# A minibinder against a Clostridium DUF86 domain-containing protein

Target sequence: MEQYEEEHIEIIKYLVDTSKTLIEAVDYIEKNLYEFKTREILTIIDEGIESVIVCKKSLKVLPSEKSINKQVSSTEVILHSFMKLRENFYDGDVKQCFKIIEKRLTPEINLWKSNLETNLQSYTIN

Starting minibinder: MSLLGILLRREQQLKDILQNAKENGNLPPELLEIFQKLFDETVRQVGEEEARREREARERGDRDRDRDRDRDRDRDR

Predicted starting complex, target first:
């Protein structure tokens, strides 16, 4: 009981903190899409992708429950959108990058974060 | 928030998680390894970004010195 709960708390802390950082990173990317610092933005995109991959692995350590499985699927949706952002940014299609961020990536991350916080209350309050 | 700011925040959050895990032993070994690798990579990327910013500042200074050199003004003719 206590060992199980402690592992879940640390994993959930990481996931929550990462959700906040992902939102900030995507906001920075969006605000700087038209800047001449292409290498910096591509690097932030790659860091975002790596963070999402680690989040997926972290979630899979948690017990396989309906809410956790849905969170894993939501993580995969975010990963796909991040990879599409990378492709379009690398190709120089800045207008498509903005569309991906506004219509897909940002709302997907916000929903992911909201669902995660709901599950965190289930694991940390009791 | 800049790339360096993002990396520094990630470095701190992973440092805190790893320190707590070492004190309490409450992370599975597979996940501890994943967090440790991500922390190490983040530390390296902070150093690389700082070095890159310093290098770019030096390169801009070198270009400014090259522009200030007396080219094309006296040898144009």

All structures and effects on binding described here were predicted by computation, not measured.

## Helix 1 and its partner helix

The first mutant combined Leu7→Phe in the binder's helix 1 with Leu31→Phe in helix 2. Leu7 had rested against the target's Glu47, and Leu31 against its Ile11 and Ser58. The mutant ranked lower than the starting design and could not be placed reliably on the target. Either ring may have been too bulky.

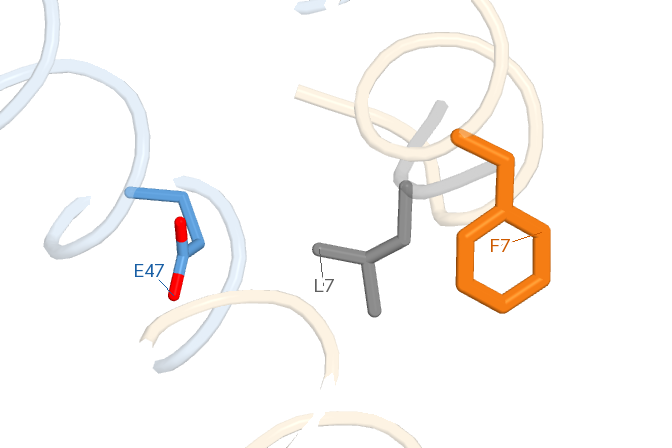
Leu7→Phe near the target's Glu47, overlaid on the earlier pose, with the old side chain gray, the new one orange and target residues blue. Each close-up shows one of several predicted models, with close polar atoms joined by dashes; the text goes by what most predictions agree on, which may be fewer bonds.

Gln13→Thr and Ile17→Arg came together in helix 1. Gln13 had only grazed the target's Tyr14, Asp17, Thr18 and Thr21, while Ile17 lay against that tyrosine. This pair ranked lower, with no dependable binding geometry. Shortening one side chain or charging a hydrophobic one could have been responsible.

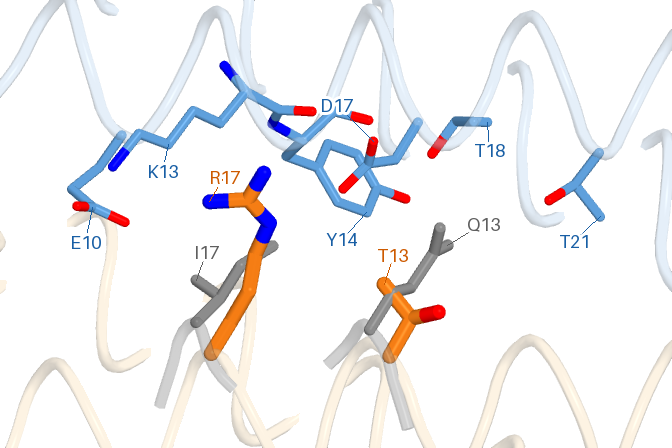
Gln13→Thr and Ile17→Arg, overlaid on the earlier pose near the target's Tyr14, Asp17, Thr18 and Thr21.

Arg10→Glu replaced a helix 1 residue that formed a salt bridge with the target's Glu47 and a hydrogen bond with its Ser51. The reversal ranked lower and left the placement uncertain. A carboxylate beside Glu47 probably turned attraction into repulsion.

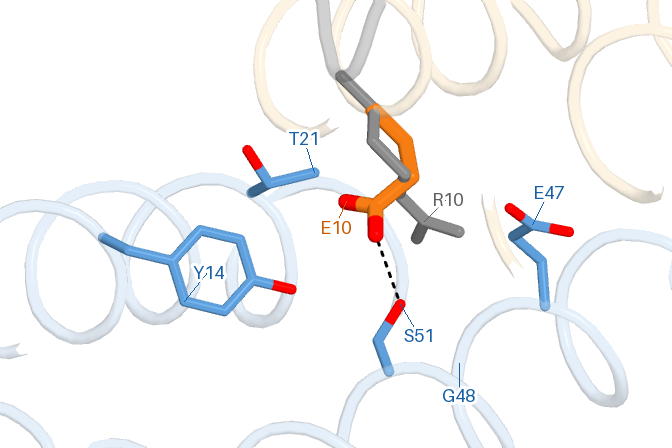
Arg10→Glu with the target's Tyr14, Thr21, Glu47 and Ser51.

Gln13→Asp, on its own, altered the light contact with the target's Tyr14, Asp17, Thr18 and Thr21. It ranked lower, and no convincing complex emerged. A negative charge so near the target's Asp17 was a plausible cause.

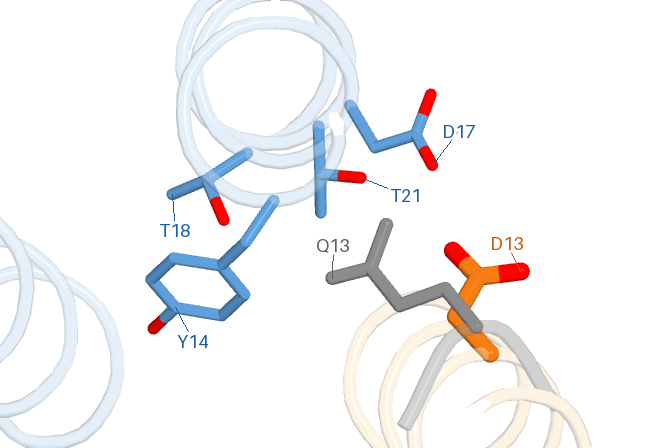
Gln13→Asp, overlaid on the earlier pose beside the target's Tyr14, Asp17, Thr18 and Thr21.

## Helix 2, the loop and the Glu47 patch

Phe35→Tyr and Arg52→His both fell in helix 2. Phe35 had packed against the target's Tyr14 and Val54, and Arg52 had sat against the similarly charged Arg39 of the target. The mutant ranked far higher and became the working design. Tyr35 kept the ring's packing and added a hydrogen bond to the target's Ser58, while His52 hydrogen-bonded to Arg39. The added hydroxyl and the relief of charge repulsion may each have helped, but their shares could not be separated.

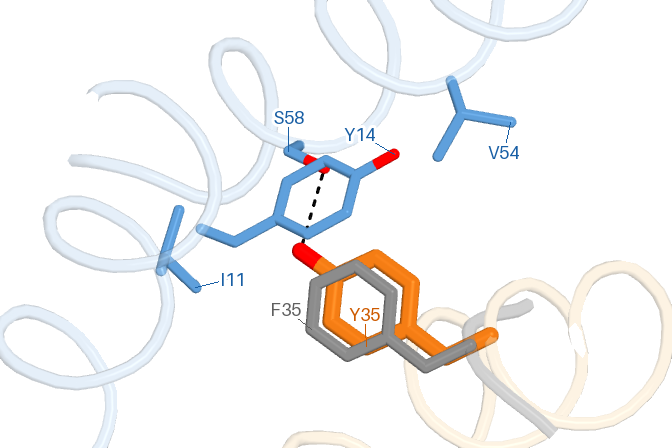
Phe35→Tyr among the target's Ile11, Tyr14, Val54 and Ser58.

Leu7→Phe was then tested alone, at the contact with the target's Glu47. It ranked far lower than the working design. The ring still touched Glu47, but farther along helix 1 the binder's Arg9 left the target's Thr21, Gln13 lost a hydrogen bond to the backbone of Tyr14, and Asn20 lost one to Glu10. The extra bulk may have shifted the helix.

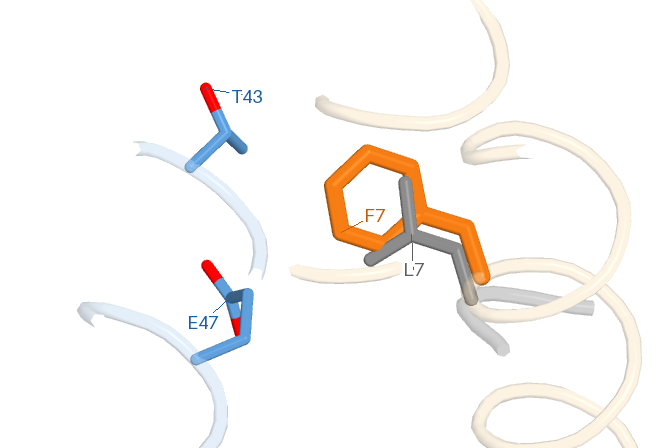
Leu7→Phe beside the target's Thr43 and Glu47.

Pro28→Arg changed a loop residue that leaned on the target's Glu7 and Val61. The ranking was about level, and the proline stayed. Arg28 made a salt bridge with Glu7 and a hydrogen bond to the backbone of Val61, but the binder's Gln13 and Asn20 lost hydrogen bonds to the target's Thr18 and Glu10. Gains and losses may have cancelled.

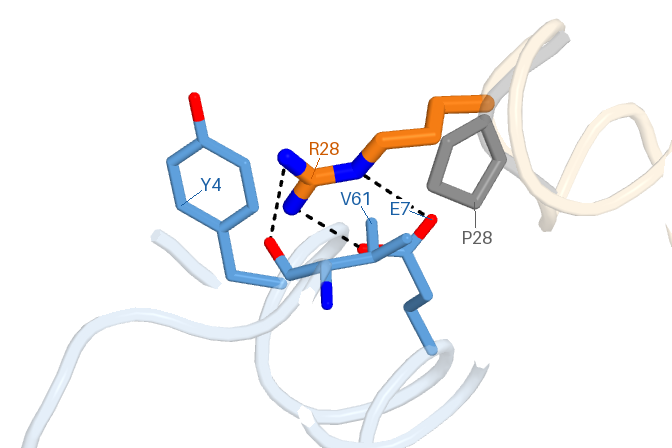
Arg replacing Pro28 near the target's Tyr4, Glu7 and Val61.

Arg10→His was paired with Tyr35→Phe, changing the residue bonded to the target's Glu47 and Ser51 and the one bonded to its Ser58. Together they ranked far lower. His10 hydrogen-bonded to the target's Tyr14 and Glu47 but lacked the salt bridge and the Ser51 bond, while Phe35 kept its packing without the Ser58 bond. This fitted a useful role for the tyrosine hydroxyl, although the histidine could also have caused the drop.

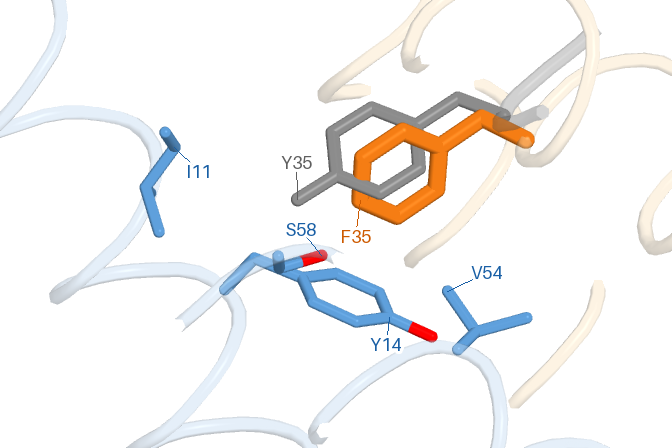
Tyr35→Phe with the target's Ile11, Tyr14, Val54 and Ser58.

In helix 2, Ile34→Trp accompanied Arg53→Glu. Ile34 had lain against the target's Val54 and Lys57, and Arg53 had just brushed its Glu40. The mutant ranked lower. Trp34 found no new partners, Glu53 made no lasting contact, and the binder's Leu3 and Leu7 lost interactions with the target's Glu40 and Glu47. The large indole or the added negative charge may have disturbed the fit.

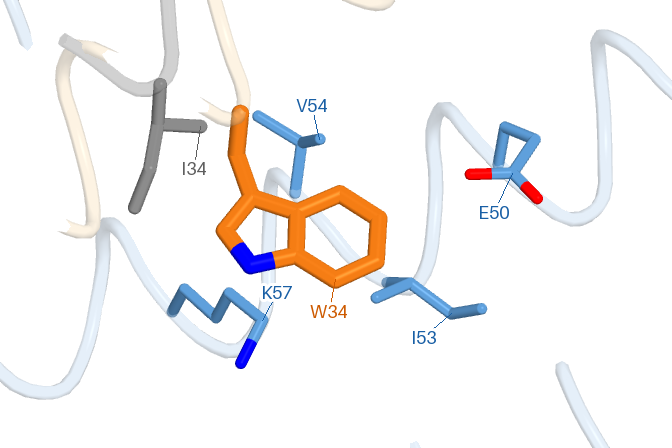
Ile34→Trp near the target's Glu50, Ile53, Val54 and Lys57.

## The middle of helix 1 and its surroundings

Arg10→Phe removed the salt bridge to the target's Glu47 and the hydrogen bond to its Ser51. This substitution ranked higher and was carried into the working design. The ring packed against the target's Thr21, Leu22 and Ala25 as well as Glu47 and Ser51, and the binder's Leu3 and Ile6 gained contact with the target's Tyr28. Filling this partly hydrophobic pocket apparently outweighed the lost polar bonds, something the more polar glutamate and histidine would be less suited to do.

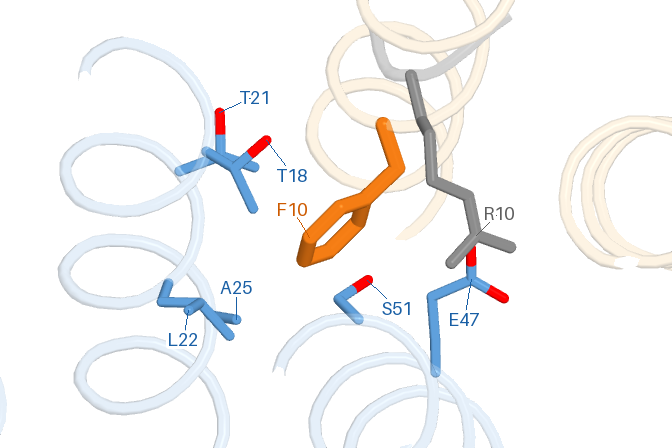
Arg10→Phe among the target's Thr18, Thr21, Leu22, Ala25, Glu47 and Ser51.

Asn20→Glu, late in helix 1, changed a residue touching the target's Glu10. It ranked about the same and was not kept. The contact persisted despite bringing like charges together, perhaps because solvent screened them near the edge of the interface.

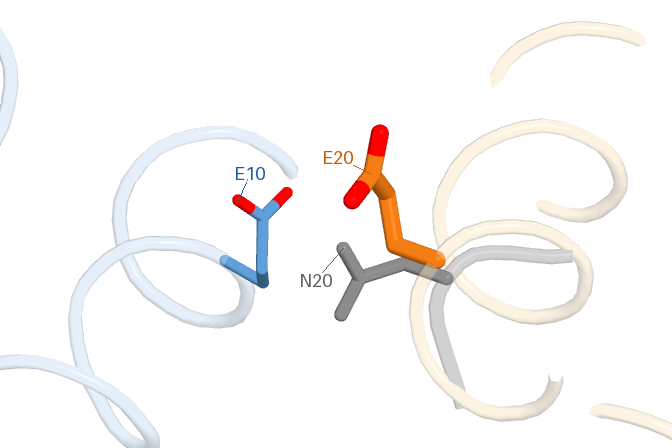
Asn20→Glu next to the target's Glu10.

Gln13→Asn was combined with Asn24→Lys. By now Gln13 packed against the target's Tyr14 and Asp17 and hydrogen-bonded to Thr18, Thr21 and the Asp17 backbone, whereas Asn24 had no regular partner. The ranking hardly moved, and neither substitution was adopted. Asn13 reproduced the glutamine's contacts, suggesting that the neutral amide mattered more than its length. Lys24 formed salt bridges with the target's Glu6 and Glu10, with no evident net benefit.

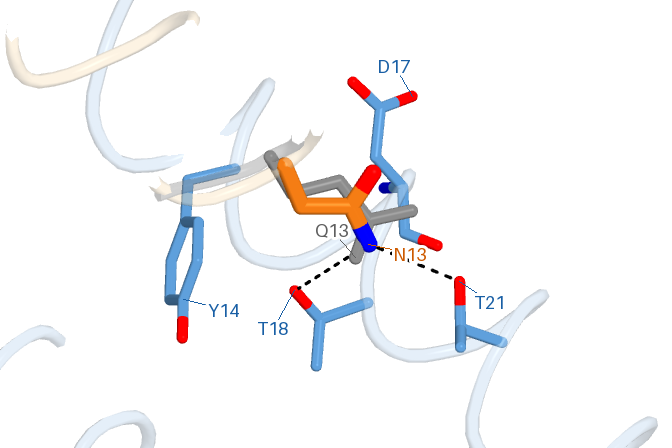
Gln13→Asn with the target's Tyr14, Asp17, Thr18 and Thr21.

## Along both helices

Leu32→Val and Leu38→Gln were made in helix 2, where Leu32 had no consistent target contact and Leu38 met the target's Glu50 and Val54. The mutant ranked level with the working design, which stayed unchanged. Val32 remained out of contact, while Gln38 preserved the packing and added a hydrogen bond to the target's Glu47. These partly polar surroundings seemed to accept either side chain.

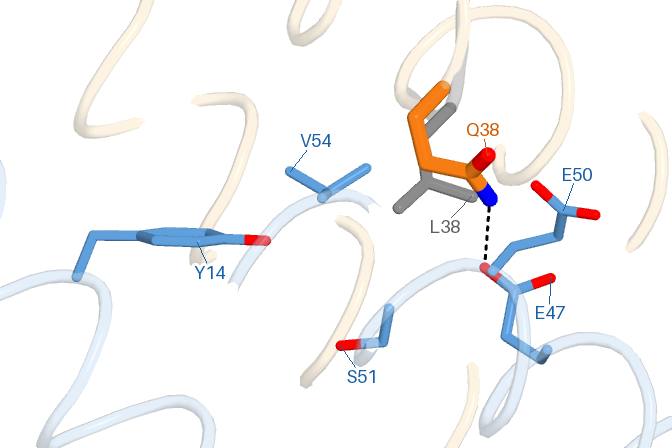
Leu38→Gln near the target's Tyr14, Glu47, Glu50, Ser51 and Val54.

Gln13→Asp returned, this time with Pro28→Leu. Gln13 had been hydrogen-bonded to the target's Asp17 backbone, Thr18 and Thr21, and Pro28 had touched its Val61. The pair ranked far lower and gave no trustworthy pose. Aspartate is close in size to the tolerated asparagine and had already ranked lower alone, so its charge was a likely culprit, though Leu28 may have contributed.

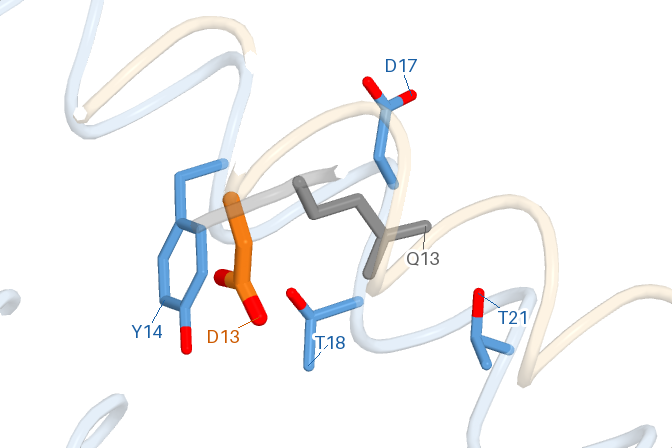
Gln13→Asp, superimposed on the earlier pose with the target's Tyr14, Asp17, Thr18 and Thr21.

Gln45→Arg lengthened a helix 2 residue resting on the target's Thr43. The ranking was essentially unchanged, so glutamine was retained. Arg45 also reached the target's Asp46 and formed salt bridges with Glu47 and Glu50. The contacts alone did not explain why this brought no gain.

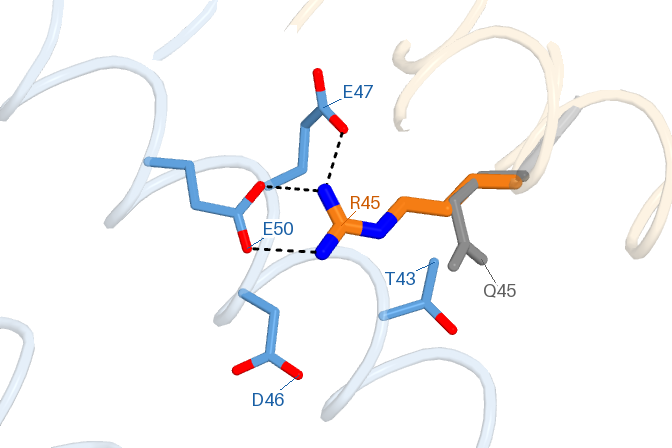
Gln45→Arg with the target's Thr43, Asp46, Glu47 and Glu50.

Leu14→Lys replaced a helix 1 residue packed against the target's Tyr14. It ranked far lower, and the binder's position could no longer be predicted with confidence. The charge probably disrupted the hydrophobic cluster that the binder's Leu14, Ile17 and Tyr35 formed around that ring.

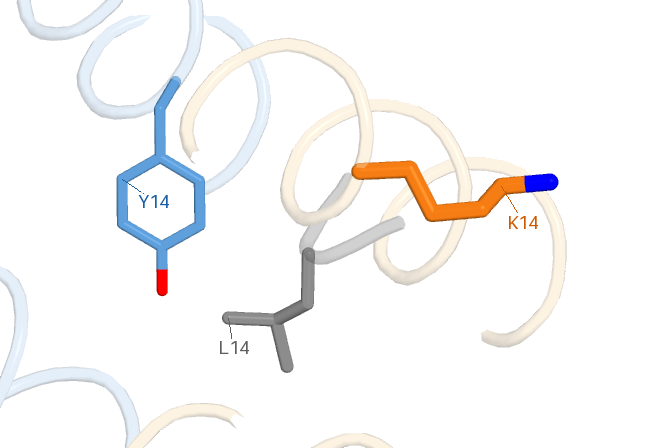
Leu14→Lys, superimposed on the earlier pose beside the target's Tyr14.

## What the target wants from a binder

The best design carried Arg10→Phe, Phe35→Tyr and Arg52→His. It ranked far higher than the starting design, and its interface was predicted with confidence.

Final sequence: MSLLGILLRFEQQLKDILQNAKENGNLPPELLEIYQKLFDETVRQVGEEEAHREREARERGDRDRDRDRDRDRDRDR

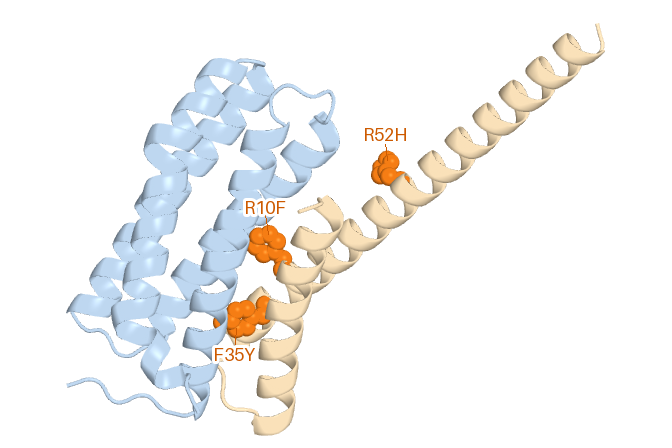
The final complex, with the target pale blue, the binder pale orange and side chains that differ from the start as orange spheres.

The predictions favored a largely hydrophobic binder face with a few well-placed neutral polar groups. In helix 1, that meant phenylalanine at position 10 for the target's Thr21, Leu22 and Ala25 pocket, leucine at 7, a neutral amide at 13, and aliphatic residues at 14 and 17 against the target's Tyr14. Leu3 and Ile6 extended this face to the target's Tyr28 and Ile44. In helix 2, Leu31, Ile34 and Leu38 covered the target from Glu50 to Val61. Tyrosine at 35, bonded to the target's Ser58, and histidine at 52, beside its Arg39, were favored as a pair.

The predictions argued against acidic residues at binder positions 10 and 13, lysine at 14 and phenylalanine at 7. Larger rings at 31 and 34 were doubtful, though tested only alongside other substitutions. Mutants adding salt bridges from positions 24, 28 or 45 brought no clear gain in predicted binding, even against this acidic surface.